User: The target is the DNA starvation/stationary phase protection protein from an unclassified Akkermansia.

Target sequence: MTTSNKHIGLKKSDLNKVIESLQELLADYQVYYANVRGLHWNVKGPNFFVLHLQFEKLYLDAAKKVDQLAERILALGGTPESRFSKYLSQAHLKETGEISDAKKAIQTILESLNHFIEMERNAIDVAERAEDEGTADLLTAFLQDQEQLVWMFMACEAR

Starting minibinder: GDEKLELARELLDAIIAAKNGEGDIDDVVKLLFRFLDVYENSDDDDEESRKRRKRYKNKIKDYIKKNPDKITPEFIKLILMFLMTS

The two are predicted to dock like this:
């Protein structure tokens, strides 16, 4: 139990909805993490050096967000999922397999970031309805980081 | 504003000029190296994060020194994107 019932008036059913939202995000981040590691390994082309570094930074960042999501689920009294088969069945993102084309790799990342932005906006709404300010703040930080990343990536898109 | 952001804007302008044939790529590389020093030291985060940024800075500088023929405005633009998101 993360909140005092007197000051917040939260129902257990509202917190369960927040936990469910975080579990969906957790699953998608795990698929994204694996996808970006594959991009890091397989990308080819004249910009290999910089893309190799960039994809490494992205999946390391994703791993940090996975830990933050799992720890928030625990703080709310839930149990974070740890089985890969369950991540695959619950995630909305698809495994990409091998992608070596740099433009396709970048497009895949942008599509994934847009997906997270949408999921996080919805999860923030769920957290706000539950008066779970801690989860709303966490996801707002994720959202802002990813919006800046998309904006910076689009500003640099011209070859 | 933020010194890191101001230098990033200056670097982006230099990259665009070089792509259009209006600048010298060597001057863009010099500006990138200045940005890399600011990048290493710009945040008030922990020592582990600063060490990570130093590793990336060193890798980028080493690559540029060893591969001068591969340094294009597009390459530097992708480096800037990486640095601004890390």
């Amino acid at each position: 139990m993360t909140t005092s019932n007197k000051h917040i008036g939260l129902k257990k059913s509202d917190l369960n909805k927040v936990i469910e939202s975080l579990q969906e995000l957790l699953a998608d981040y795990q698929v994204y993490y694996a996808n970006v590691r594959g991009l890091h390994w397989n990308v080819k082309g004249p910009n290999f050096f910089v893309l190799h570094l960039q994809f490494e930074k992205l999946y390391l960042d994703a791993a940090k967000k996975v830990d933050q999501l799992a720890e928030r689920i625990l703080a709310l009294g839930g149990t974070p999922e740890s089985r890969f088969s369950k991540y695959l069945s619950q995630a909305h993102l698809k495994e990409t397999g091998e992608i070596s084309d740099a433009k396709k790799a970048i497009q895949t990342i942008l599509e994934s970031l847009n997906h997270f932005i949408e999921m996080e906006r919805n999860a923030i709404d769920v957290a706000e309805r539950a008066e779970d300010e801690g989860t709303a703040d966490l996801l707002t930080a994720f959202l802002q980081d990813q919006e800046q990343l998309v904006w910076m990536f689009m500003a640099c898109e011209a070859r | 504003g933020d010194e890191k952001l101001e230098l990033a804007r200056e670097l982006l302008d230099a990259i665009i000029a070089a792509k259009n044939g209006e600048g010298d790529i060597d001057d863009v590389v010099k500006l990138l190296f200045r940005f890399l020093d600011v990048y290493e030291n710009s945040d008030d985060d922990d020592e582990e994060s600063r060490k990570r940024r130093k590793r990336y800075k060193n890798k980028i500088k080493d690559y540029i020194k060893k591969n001068p023929d591969k340094i294009t405005p597009e390459f530097i633009k992708l480096i800037l994107m990486f640095l601004m998101t890390s």

Model: Every structure and outcome here is predicted rather than measured.

User: What does L78→Q do in the binder's fourth helix?

Model: The calculation is indifferent to it. Leucine rests against the target's N47 and V50, while glutamine keeps only V50, which the binder's F75 now also touches. A polar side chain of similar length seems tolerable, but the starting design stays.

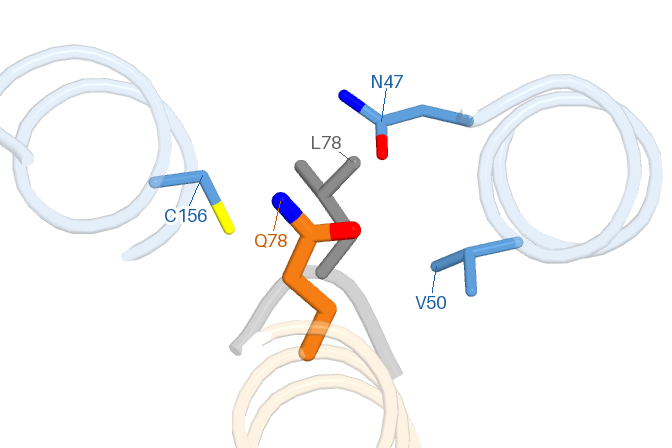
L78→Q near the target's N47, V50 and C156, with the old side chain gray, the new one orange and target residues blue. The close-ups each come from a single predicted structure, whose polar contacts are dashed; the text goes by what most predictions agree on, which may be fewer bonds.

User: What about Y56→K in helix 3, together with T85→I in the tail?

Model: The pair is disfavored by the calculation and is dropped. Y56 lies against the target's L53, and T85 against its L149, but the variant has no reliable placement. Trading a ring for a charge beside leucine may hurt, though neither replacement can be blamed alone.

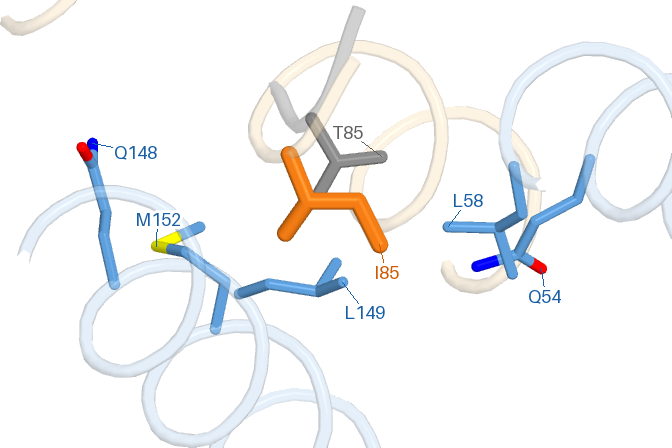
T85→I, overlaid on the earlier design's pose, near the target's Q54, L58, Q148, L149 and M152.

User: And K77→A in helix 4?

Model: Predicted binding is about the same, so lysine stays. It only grazes the target's A155 and R159, and alanine still brushes R159, so there is probably little to lose.

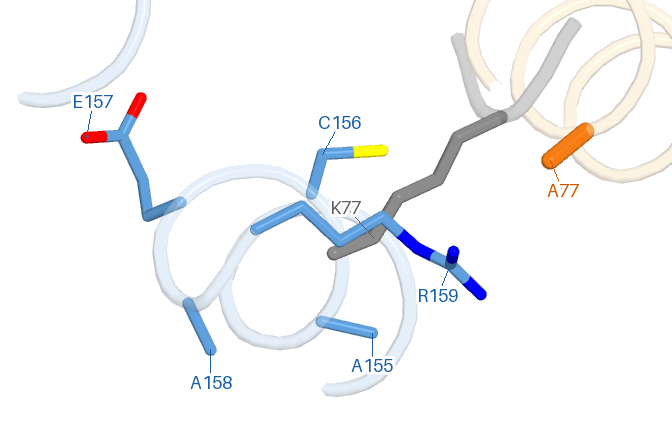
K77→A beside the target's A155 through R159.

User: How does I60→L fare in helix 3?

Model: The model has no real preference, and isoleucine remains. Both isomers cover the target's hydrophobic F49 and L53. Elsewhere, the binder's F82 gains a backbone hydrogen bond to the target's K57, while I79 loses touch with F49.

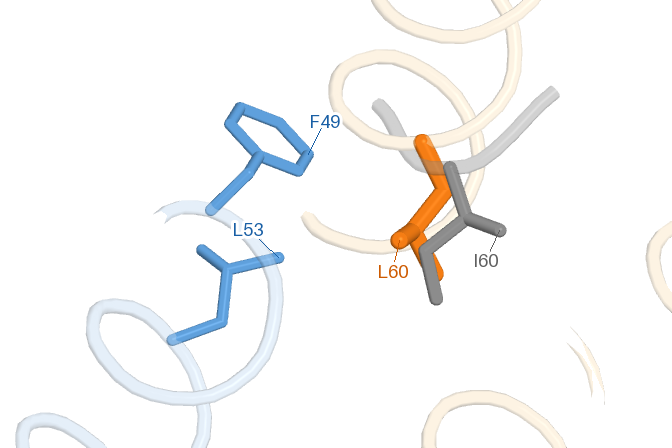
I60→L beside the target's F49 and L53.

User: What happens with L78→V?

Model: This variant is less likely to bind, by the model, and is set aside. Leucine reaches the target's N47 and V50, whereas with valine no dependable complex emerges. Since glutamine is tolerated, the trouble may be valine's shorter reach or its poorer fit in a helix.

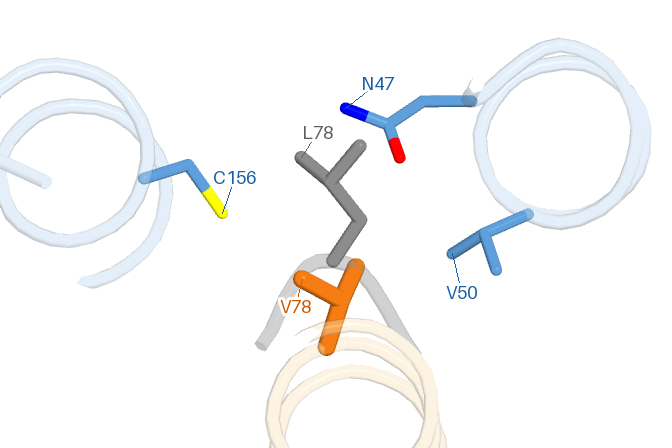
L78→V near the target's N47, V50 and C156.

User: And I60→M?

Model: It comes out level in the calculation and is not kept. Methionine meets the target's F49 and L53 just as isoleucine does, suggesting that this patch accepts several hydrophobic shapes.

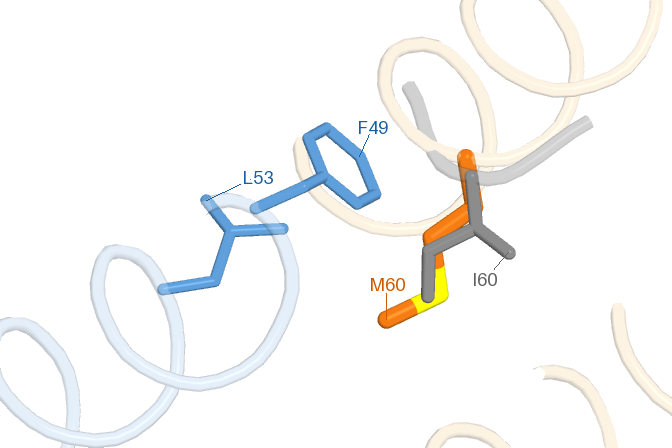
I60→M next to the target's F49 and L53.

User: What does Y63→I do, further along helix 3?

Model: The calculation disfavors it, so tyrosine stays. Its ring lies against the target's F49, and with isoleucine the binder's position becomes uncertain. A broad aromatic face probably suits that phenylalanine better than a short, branched chain.

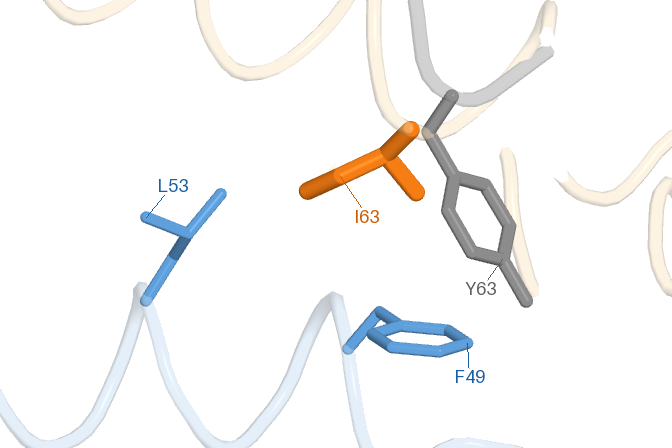
Y63→I near the target's F49 and L53.

User: What about K77→M with L78→Y?

Model: Together they are favored by the calculation, giving a new best design so far. Where lysine only skims the target, methionine settles against its C156. Tyrosine keeps leucine's contacts with N47 and V50, extends to L51, I106 and C156, and hydrogen-bonds to E157. Wider nonpolar coverage plausibly helps, though this variant cannot divide the credit.

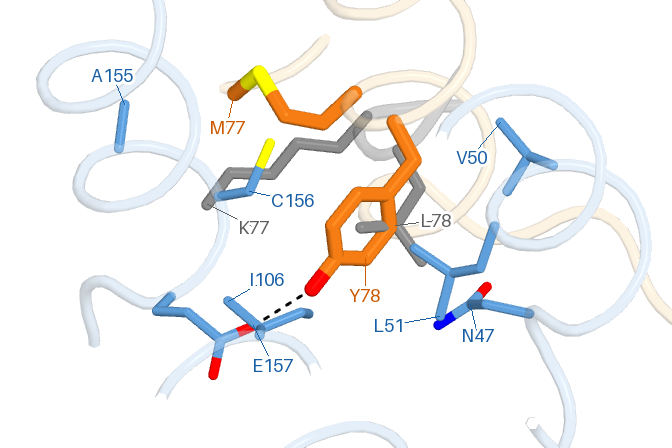
L78→Y and K77→M among the target's N47, V50, L51, I106, A155, C156 and E157.

User: On that design, what does K19→E do in helix 1?

Model: It leaves the predicted chance of binding essentially unchanged, and K19 is retained. Lysine hydrogen-bonds to the backbone of the target's A158, while glutamate forms a salt bridge with R159 instead. One polar link seems to substitute for the other.

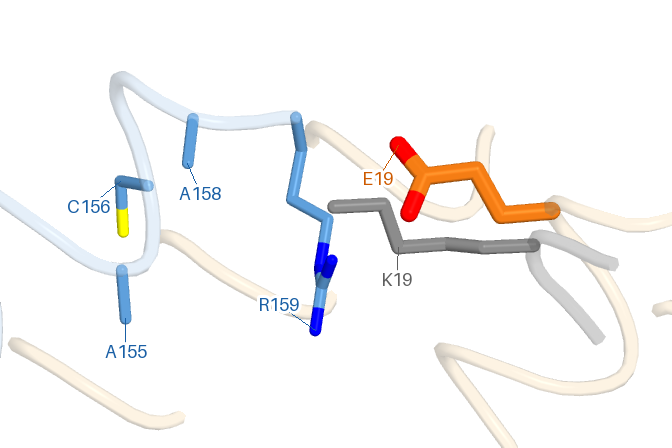
K19→E near the target's A155, C156, A158 and R159.

User: And M81→I in helix 4?

Model: By the model, this variant is more likely to bind, and it becomes the best design so far. Isoleucine keeps methionine's contacts with the target's M152, F153 and C156 but leaves the polar Q54. The binder's E74 no longer sits near the target's like-charged E157, although Y78 loses its hydrogen bond there. A compact, less flexible side chain may fit this nonpolar patch better.

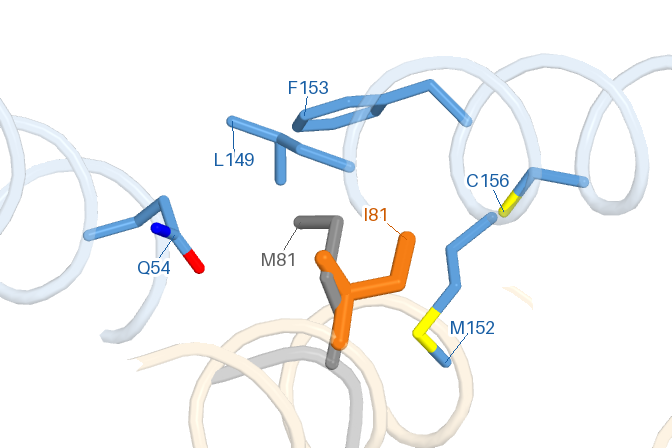
M81→I among the target's Q54, L149, M152, F153 and C156.

User: What about S86→P at the end of the tail?

Model: The calculation favors it, and it is carried forward. Serine hardly reaches the target's K57, whereas proline rests against D145. The binder's T85 now hydrogen-bonds to the target's Q54 and leans on K57, while F82 loses a backbone hydrogen bond to Q54. The gain may come from better seating of the tail as a whole.

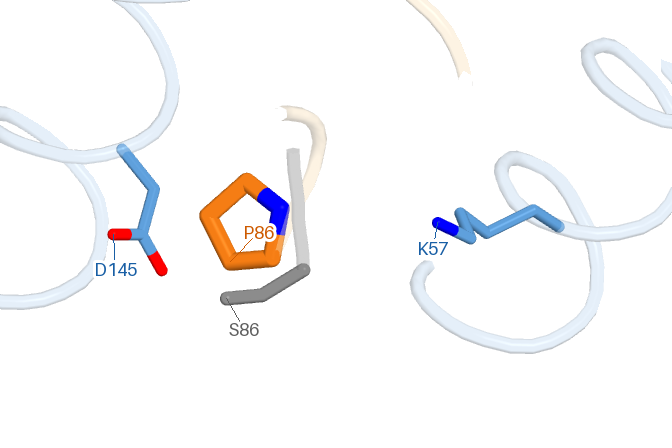
S86→P near the target's K57 and D145.

User: Does R52→L in helix 3 change anything?

Model: Predicted binding hardly moves, so arginine stays. Neither side chain makes lasting contact with the target, which probably explains the indifference.

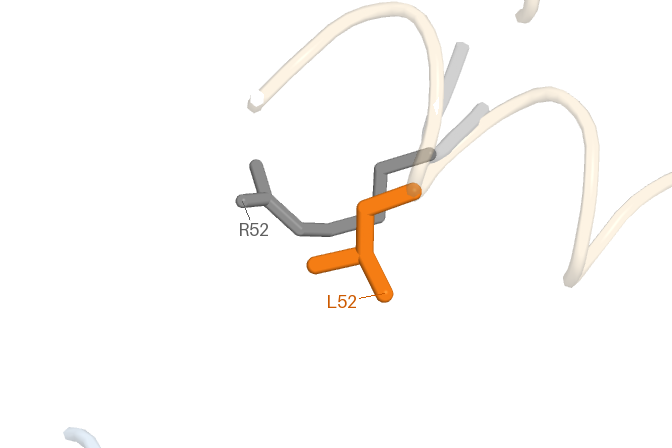
R52→L, with no target residue close enough to draw.

User: And P86→K?

Model: The model rates it about equal to the best design so far, which keeps proline. Lysine turns proline's contact with the target's D145 into a salt bridge. Since both do as well, reaching D145 may matter more than proline's rigidity.

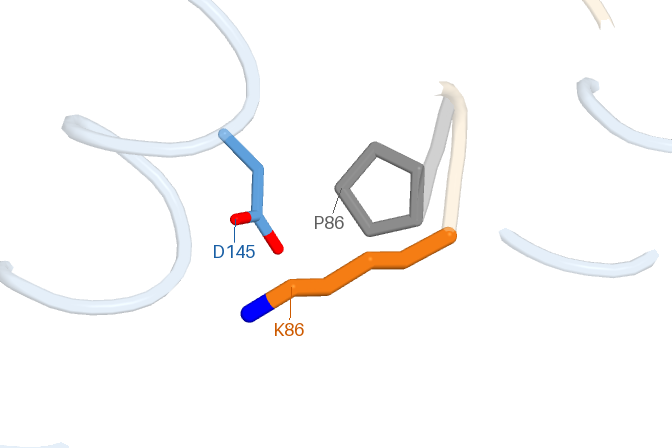
P86→K beside the target's D145.

User: What happens with Y78→A?

Model: It is strongly disfavored by the calculation and is discarded. Tyrosine spans the target's N47, V50, L51, I106 and C156, but alanine reaches only V50. The binder shifts, losing hydrogen bonds from its K19 and E74, and new links from its R55 and Y56 to the target's E56 do not compensate. The ring appears to anchor the pose.

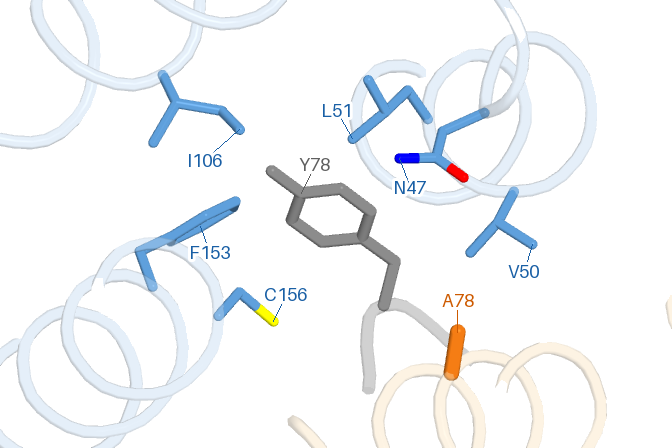
Y78→A among the target's N47, V50, L51, I106, F153 and C156.

User: And F82→I in helix 4?

Model: The variant is far less likely to bind, by the model, so phenylalanine stays. Its ring lies across the target's L53, Q54 and K57. Isoleucine keeps L53 and Q54 and adds V50, but holds K57 only through a backbone hydrogen bond. The contacts alone do not explain so large a drop, though the broad ring may cover this surface more closely.

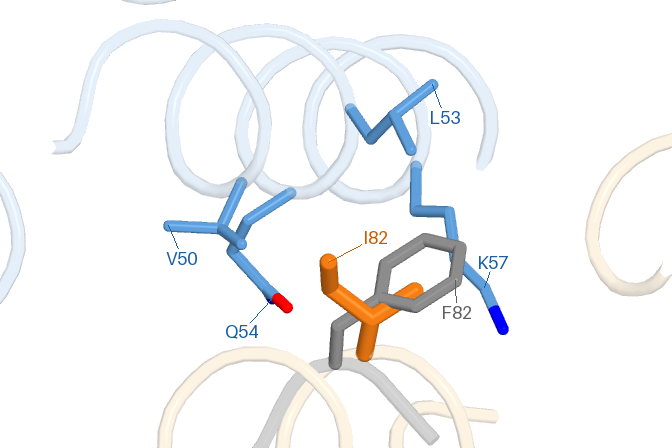
F82→I among the target's V50, L53, Q54 and K57.

User: Which design comes out best overall?

Model: The one carrying K77→M, L78→Y, M81→I and S86→P. It has a confidently predicted interface and is far more likely to bind than the start, by the model.

Its sequence is: GDEKLELARELLDAIIAAKNGEGDIDDVVKLLFRFLDVYENSDDDDEESRKRRKRYKNKIKDYIKKNPDKITPEFIMYILIFLMTP

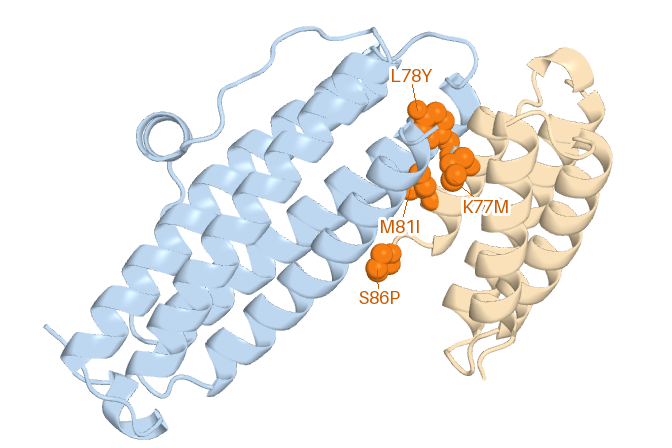
The whole final complex, with the target pale blue, the binder pale orange and side chains that differ from the start as orange spheres.

User: What does this target want from a binder?

Model: The predictions favor a largely hydrophobic face on helix 4, built around two rings: Y78 reaching the target's V50, L51, I106 and C156, and F82 across its L53, Q54 and K57. Nearby, they prefer isoleucine at binder position 81 against the target's M152 and F153. M77 meets the target's C156, though its own contribution is unresolved.

On helix 3, they favor keeping the aromatic Y63 against the target's F49, while position 60 accepts isoleucine, leucine or methionine. In the tail, T85 links to the target's Q54 and K57, and either proline or lysine at 86 reaches its D145.

New salt bridges from binder positions 19 and 86 bring no further predicted gain. The changes to avoid, by the model, are Y56→K combined with T85→I, short side chains at 78, and isoleucine in place of the rings at 63 and 82.